The target is a bacterial YdhG-like domain-containing protein.

Target sequence: MPSKNTPPATVDEYIAQLPENVQQIMTKIRAVIKEAAPMAEEKISYGMAGYYLNGGLIWFGGYKKHIGIYPRTAGMVALKEVTAYKGTKGSVHFPLDEPMPYDLIRKIVETRVAENTKT

Starting minibinder sequence: QSFEEMLHEAPMSEESLDELISLMILAQNGNPEEEFKKVDFSGFSPEDLSKFLKIFAAFVREKKAKEAAAANQ

Computed backbone of the complex, before any changes:
């Protein structure tokens, strides 16, 4: 769960506040995002790791039982693999007790980059 | 009080919070009124709905203020 006492100033600090097994997963997701969107600005926003590229690109957070990825868009839902995962209407949830689908997360980021770079 | 402080201090259900975060991201990129109309509130508790609406209103006010300040540059 995100800390309620002092918000982290950096994504490094945010990840460090999470349980060790979650830290490893979050670090790999961070690397996937940086590889797929190398020009994106990384900062803490909405209490979690946020990325900006021509506006809001992607957010991800570590929770008790899942990783949450925001926003949930029609382009993301068109990736049929995404529909296999439960979530909320606003977020795709990847359970921590299942293998983390880093290739799918990469596709999600690439979709968001395409959505934000259209003229 | 900033919308970010309100968000940090306002416990709400996972479903309500996820919807609010996604709404703010999409509204930041586009039209807040259009994105707001898409949200289905039928499952919200009265407490969560109240918090959601207050925080989103603050977010929109801050967005509009930033846009107005930029236009005066």
């Amino acid at each position: 769960m995100p800390s309620k006492n002092t918000p982290p100033a950096t994504v490094d600090e945010y990840i460090a506040q999470l349980p060790e097994n979650v830290q490893q997963i979050m670090t790999k997701i961070r690397a996937v995002i940086k590889e797929a969107a190398p020009m994106a600005e990384e900062k803490i926003s909405y209490g979690m790791a946020g990325y900006y590229l021509n506006g809001g690109l992607i957010w991800f957070g570590g929770y008790k039982k899942h990783i949450g990825i925001y926003p949930r868009t029609a382009g993301m839902v068109a990736l049929k693999e995404v529909t296999a995962y439960k979530g909320t209407k606003g977020s795709v949830h990847f359970p921590l007790d299942e293998p983390m689908p880093y290739d799918l997360i990469r596709k999600i980021v690439e979709t968001r980059v395409a959505e934000n770079t259209k003229t | 009080q900033s919308f970010e402080e309100m968000l940090h201090e306002a416990p709400m259900s996972e479903e309500s919070l996820d919807e609010l975060i996604s709404l703010m991201i999409l509204a930041q990129n586009g039209n807040p009124e259009e994105e707001f109309k898409k949200v289905d509130f039928s499952g919200f508790s009265p407490e969560d709905l109240s918090k959601f609406l207050k925080i989103f209103a603050a977010f929109v006010r801050e967005k509009k203020a930033k846009e107005a300040a930029a236009a005066n540059q």

All structures and effects on binding described here are computed by a model, not measured.

The first design makes the edit E19P, and predicted affinity is essentially unchanged. Glu19, in the binder's second helix, rests against target Lys89, whereas proline only grazes Lys89 and Gly90. The glutamate's contact therefore seems dispensable. The starting sequence remains the parent, the best design so far and the one that receives the next edits.

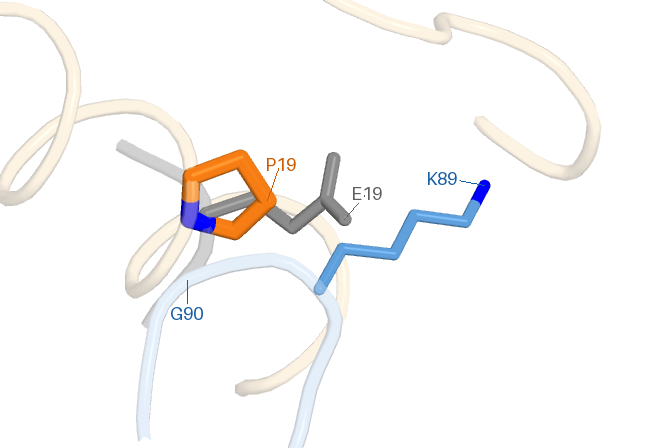
E19P beside target Lys89 and Gly90, with the old side chain in gray, the new one in orange and target residues in blue. These views use one predicted model apiece and draw its polar contacts as dashes; the description keeps to bonds found in a majority of the models.

Next come L7P, E14R, I25M and Q28N, which together are expected neither to help nor to hurt. Pro7 loses the leucine's contact with target Tyr46, while Arg14 keeps target His93 and adds Tyr63 and a hydrogen bond to Tyr70. Met25 trades target Tyr46 and Tyr70 for Leu57 and Ile58, and position 28 stays at the fringe. Gains and losses may cancel, and none of the edits is kept.

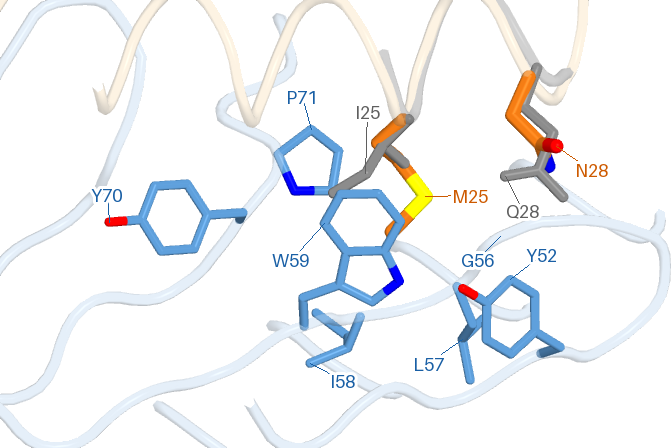
I25M and Q28N among target Tyr52, Gly56, Leu57, Ile58, Trp59, Tyr70 and Pro71.

With Q28E alone, the design is predicted to bind better. Local contacts do not explain this, since both glutamine and glutamate only brush target Tyr46. The binder does shift as a whole, however, and Glu4 in its first helix now hydrogen-bonds to the backbone of target Tyr46 and Gly47. The new seating may be the benefit, although the second helix gives up some contacts. Q28E is carried forward.

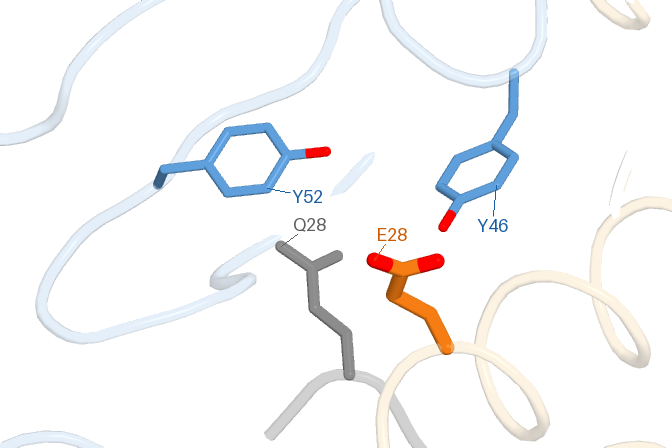
Q28E near target Tyr46 and Tyr52.

Adding L7Y and E14Y makes predicted affinity fall sharply. Tyr7 lies against target Tyr46 as leucine does. Tyr14 keeps target Tyr63 but loses the glutamate's packing and backbone hydrogen bond at Lys64. Binder Glu4 and His8 also lose their hydrogen bonds to the target backbone, so one or both bulky rings may disturb how the helices sit. The parent stays.

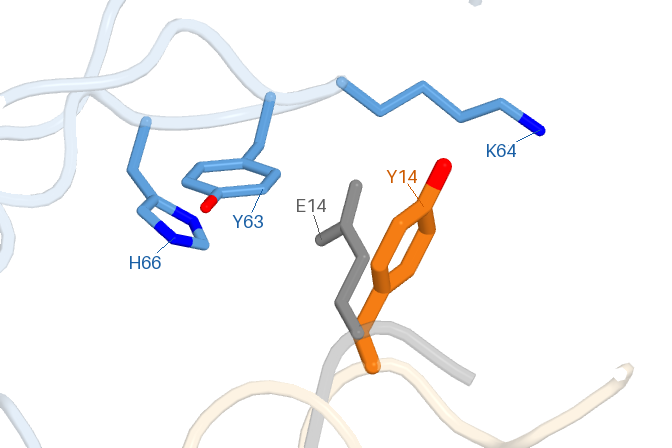
E14Y with target Tyr63, Lys64 and His66.

The combination of F3H, G43N, P46E and S50A leaves predicted binding about where it is. Of these binder positions, only 3 is at the interface, where histidine preserves the phenylalanine's packing against target Tyr46 and adds a hydrogen bond to it. Either ring appears to serve. The other edits, in a loop and the fourth helix, make no lasting contact with the target, and the set is not kept.

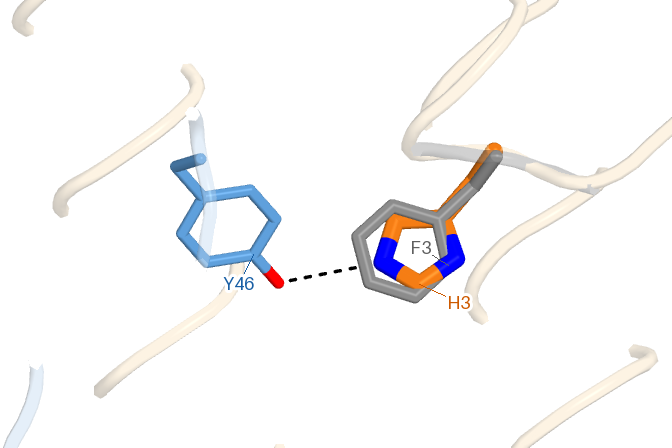
F3H beside target Tyr46, with the old binder laid onto the new pose.

When H8Y and I25T are made together, predicted affinity rises. Binder position 8 faces the target's N-terminal loop, where tyrosine keeps Thr6 and Pro7, adds Ser3, and hydrogen-bonds to the backbone of Asn5 instead of Lys4. The smaller, more polar Thr25 retains target Tyr46, Trp59 and Tyr70 and adds Pro71. Nearby, binder Ser22, Leu26 and Glu28 gain contacts, suggesting that the second helix settles more closely. This design alone cannot divide the credit, and both edits enter the parent.

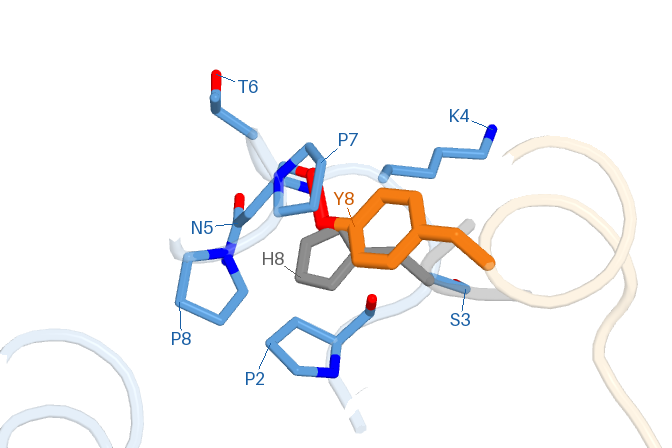
H8Y along the target's N-terminal residues Pro2 to Pro8.

A design with Y8M, E19L, L26A and F59Y is predicted to bind worse. Met8 holds only target Pro7 and cannot reproduce the tyrosine's hydrogen bond, while Ala26 loses most of the leucine's contact with target Pro71 and Gly90. Leu19 gains packing against target Thr88, and Tyr59 stays on target Tyr46. Thinner contact at positions 8 and 26 is a possible cause, but no edit is isolated. All are dropped.

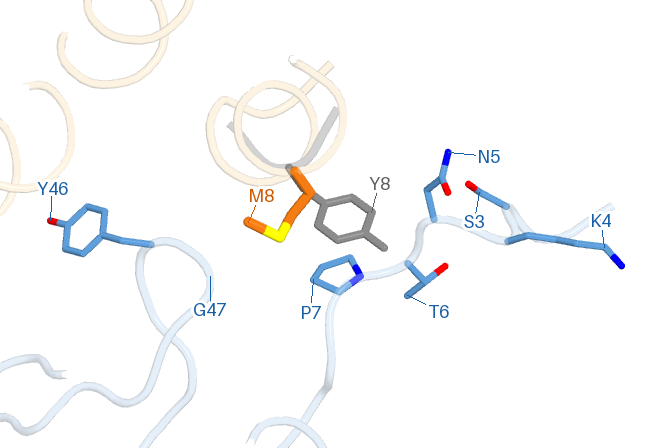
Y8M with target Ser3 to Pro7, Tyr46 and Gly47.

S22A, M24F, T25I and L26E together have little effect on predicted affinity. Ala22 lacks the hydroxyl that bonds to target Thr88, and Glu26 leaves the target surface. Phe24 still meets target Tyr46, however, and Ile25 still sits among Tyr46, Trp59 and Tyr70. Preserved aromatic packing, with new contacts from binder Tyr8 and Lys38, may offset the losses. The parent is unchanged.

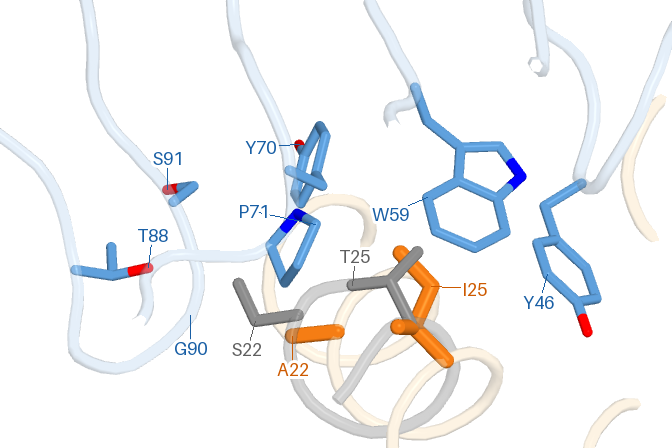
T25I and S22A with target Tyr46, Trp59, Tyr70, Pro71, Thr88, Gly90 and Ser91.

The next edits, Y8H, D18E, L26P and F59A, are expected to hurt badly. In the parent, Asp18 hydrogen-bonds to target Tyr70, Ser91 and His93. Glutamate has the same charge but is one carbon longer, and it bonds to target Thr88 instead as the binder shifts. Pro26 and Ala59 lose their target contacts, and His8 keeps only target Pro7. A disrupted polar network, a proline straining the helix and a lost aromatic ring could each contribute. The design is set aside.

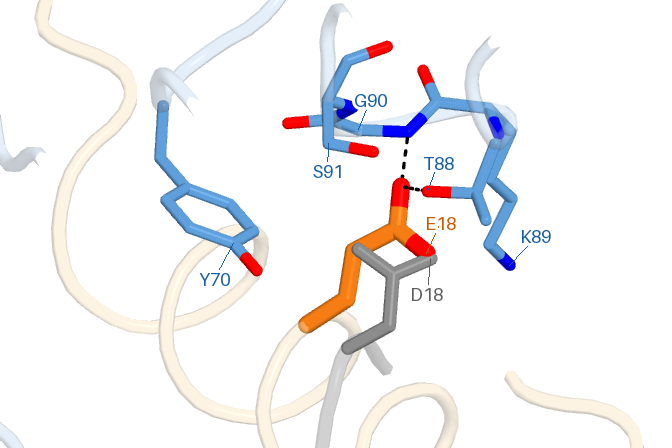
D18E with target Tyr70 and Thr88 to Ser91, the old binder laid onto the new pose.

With E14L, I21A, E28D and F59L, predicted affinity falls steeply. Binder Ile21 spans target Tyr46, Met48 and Tyr70, but alanine reaches only Tyr70, and Leu59 scarcely meets the Tyr46 ring that phenylalanine rests against. Leu14 loses the hydrogen bond to the backbone of target Lys64, while Asp28 retains the glutamate's contacts. Reduced hydrophobic cover around target Tyr46 and the lost bond are plausible causes, and the parent stands.

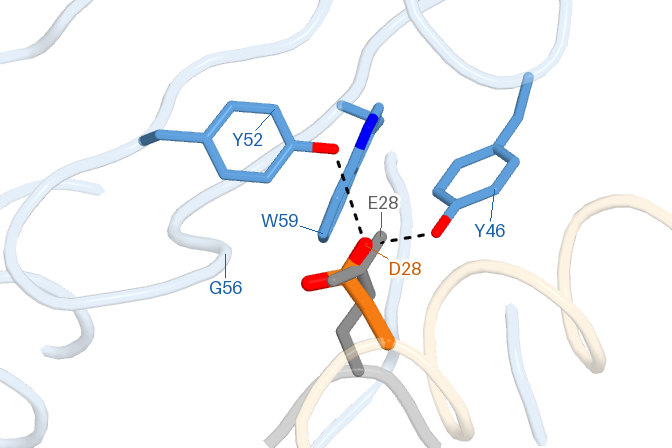
E28D with target Tyr46, Tyr52, Gly56 and Trp59.

The single edit T25V is expected to hurt. Valine is nearly the shape of threonine, with a methyl in place of the hydroxyl. It keeps target Tyr46, Trp59 and Pro71 but loses Tyr70, and binder Asn29 loses its hydrogen bond to the backbone of target Gly56. Isoleucine also lacks a hydroxyl yet reaches Tyr70, so exact fit may matter more here than polarity. Thr25 stays.

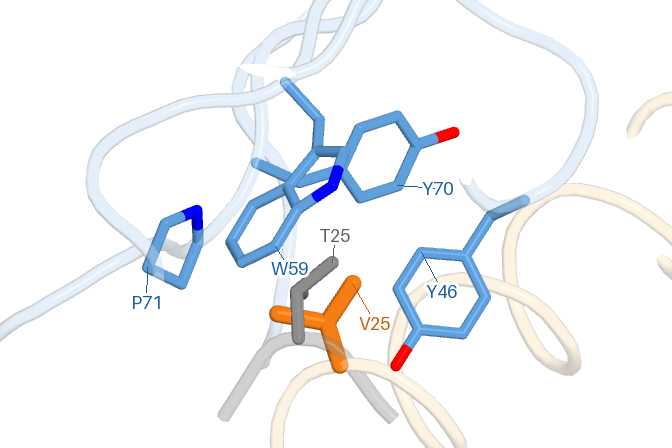
T25V among target Tyr46, Trp59, Tyr70 and Pro71.

E4T makes no appreciable difference to predicted binding. Binder Glu4 touches target Ser45 and hydrogen-bonds to the backbone of Tyr46, and the shorter threonine does neither, although binder Tyr8 picks up target Gly47. A hydrogen bond seen in a model is thus not necessarily one the design depends on. The edit is not kept.

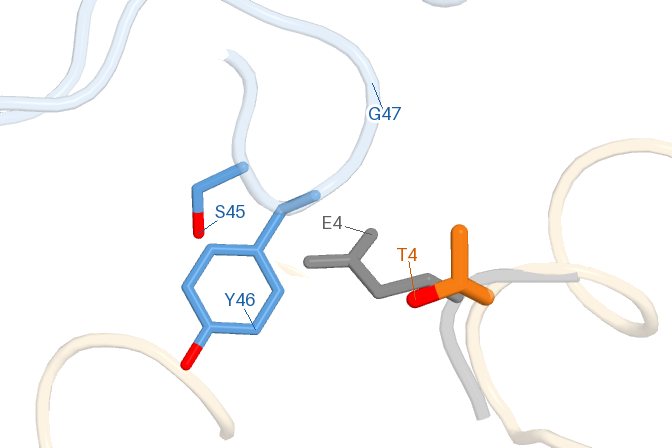
E4T beside target Ser45, Tyr46 and Gly47.

Reversing an earlier edit with Y8H gives a design predicted to bind about as well as the parent. Histidine gives up target Ser3 and Thr6, but keeps Pro7 and bonds to the backbone of Lys4 in place of Asn5. This separates the earlier pair of H8Y and I25T, suggesting that their gain comes mostly from I25T. The parent retains Tyr8.

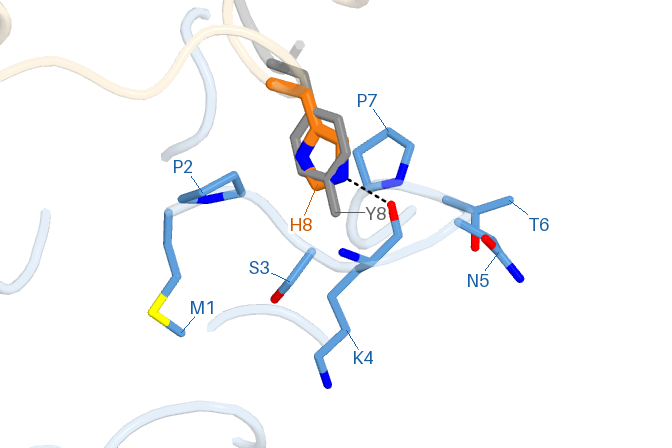
Y8H along target Met1 to Pro7.

Combining E9Y, T25I, N29E and K66R is expected to help. Binder Glu9 has no stable partner on the target, whereas Tyr9 lies against Asn5 and Pro7 and hydrogen-bonds to the Asn5 backbone. Ile25 keeps target Tyr46, Trp59 and Tyr70. Glu29 keeps the backbone bond to target Gly56 but loses Gly55 and Asn116, and Arg66 is off the interface. Aromatic rings often pack well against proline, which makes Tyr9 an appealing explanation, though it is not tested alone. All four edits are carried forward.

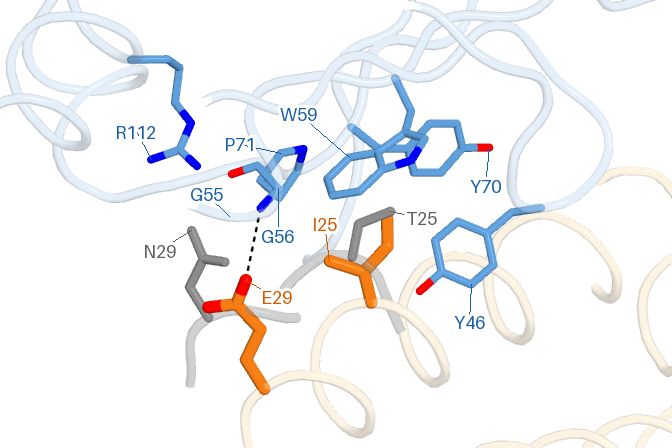
T25I and N29E with target Tyr46, Gly55, Gly56, Trp59, Tyr70, Pro71 and Arg112.

A design carrying E5F, D18N, I25W and E29H is predicted to bind far worse. The model cannot place this binder reliably, so there are no new contacts to interpret. In the parent, Asp18 bonds to target Tyr70, Thr88, Ser91 and His93, and Ile25 fits among aromatic rings. Removing the aspartate's charge or crowding in a tryptophan could be disruptive, but the other two edits cannot be excluded. None is kept.

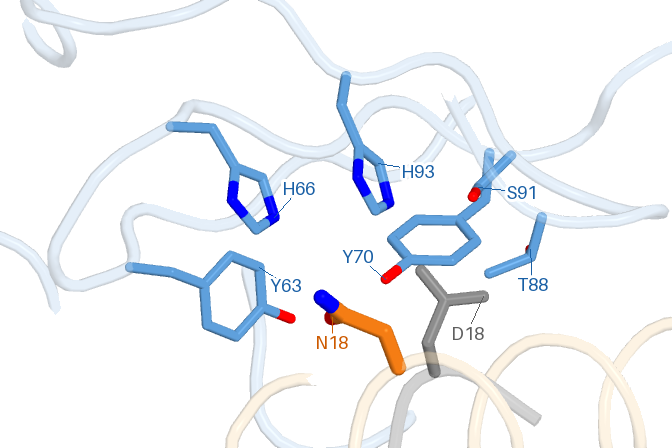
D18N with target Tyr63, His66, Tyr70, Thr88, Ser91 and His93.

After Y9E and L17R, predicted affinity falls. Glu9 still touches target Asn5 but loses the backbone hydrogen bond and the packing against Pro7. Binder Leu17 only skims target Tyr63, and arginine makes no lasting contact. The result fits a useful role for Tyr9, although a charge at position 17 could also unsettle the binder itself. The parent stays.

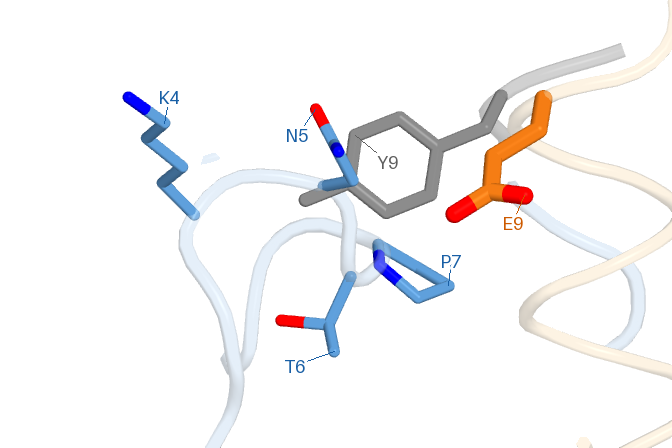
Y9E beside target Lys4, Asn5, Thr6 and Pro7.

Y8H, now made with Tyr9 alongside it, leaves predicted affinity level. Histidine keeps target Thr6 and Pro7, loses Pro8, and bonds to the backbone of Asn5 instead of Thr6. This loop appears to accept either ring, perhaps because both can find a backbone partner. Tyr8 is retained.

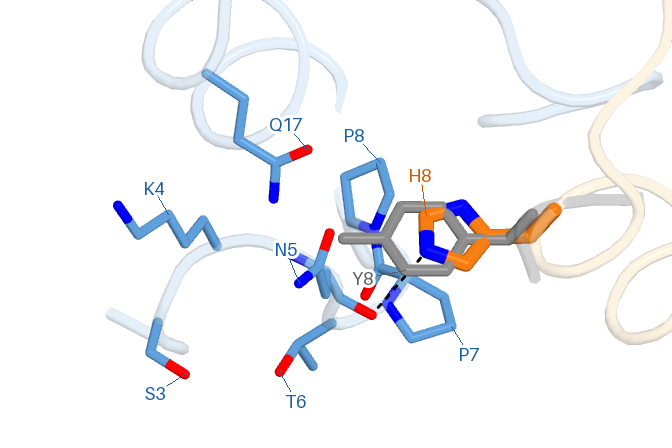
Y8H with target Ser3 to Pro8 and Gln17.

The best design overall is the parent produced by E9Y, T25I, N29E and K66R. It differs from the start by H8Y, E9Y, Q28E, N29E and K66R, with position 25 back at isoleucine. It is predicted to bind far better than the starting design, and its interface is modelled with confidence.

Final sequence: QSFEEMLYYAPMSEESLDELISLMILAEEGNPEEEFKKVDFSGFSPEDLSKFLKIFAAFVREKKAREAAAANQ

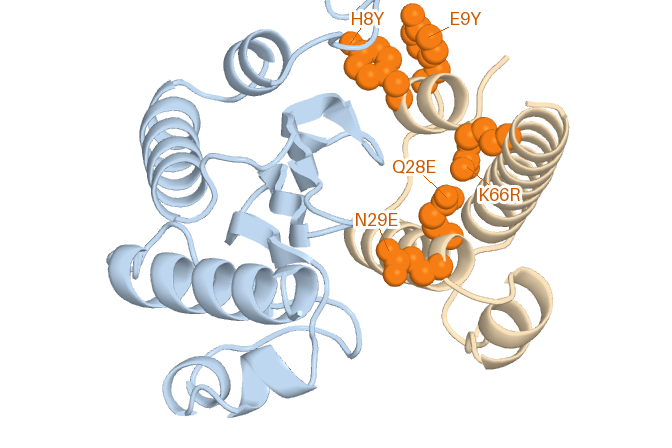
The whole final complex, with the target in pale blue, the binder in pale orange and side chains that differ from the start as orange spheres.

The predictions favor a binder that surrounds target Tyr46 with hydrophobic side chains, here Phe3, Leu7, Ile21, Met24 and Ile25. Binder Ile21 also reaches target Met48 and Tyr70. Position 25 suits threonine or isoleucine, which both touch target Trp59 and Tyr70, while valine fares worse than threonine. Beside this patch, the favored designs keep the short, charged Asp18 among target Tyr70, Thr88, Ser91 and His93. They also use polar side chains to reach the target backbone: Glu14 at Lys64, and Asn29 or Glu29 at Gly56. Along the target's N-terminal loop, they favor rings that can hydrogen-bond, with tyrosine or histidine at binder position 8 and probably tyrosine at 9.

Binder positions 4 and 19 each tolerate the single edit tried there. The predictions argue against lengthening or neutralizing Asp18, shrinking Ile21 or Phe59, putting tyrosine or leucine at 14, and placing tryptophan at 25 or proline at 26. Each of these warnings comes from a design with several edits, so the individual costs remain uncertain.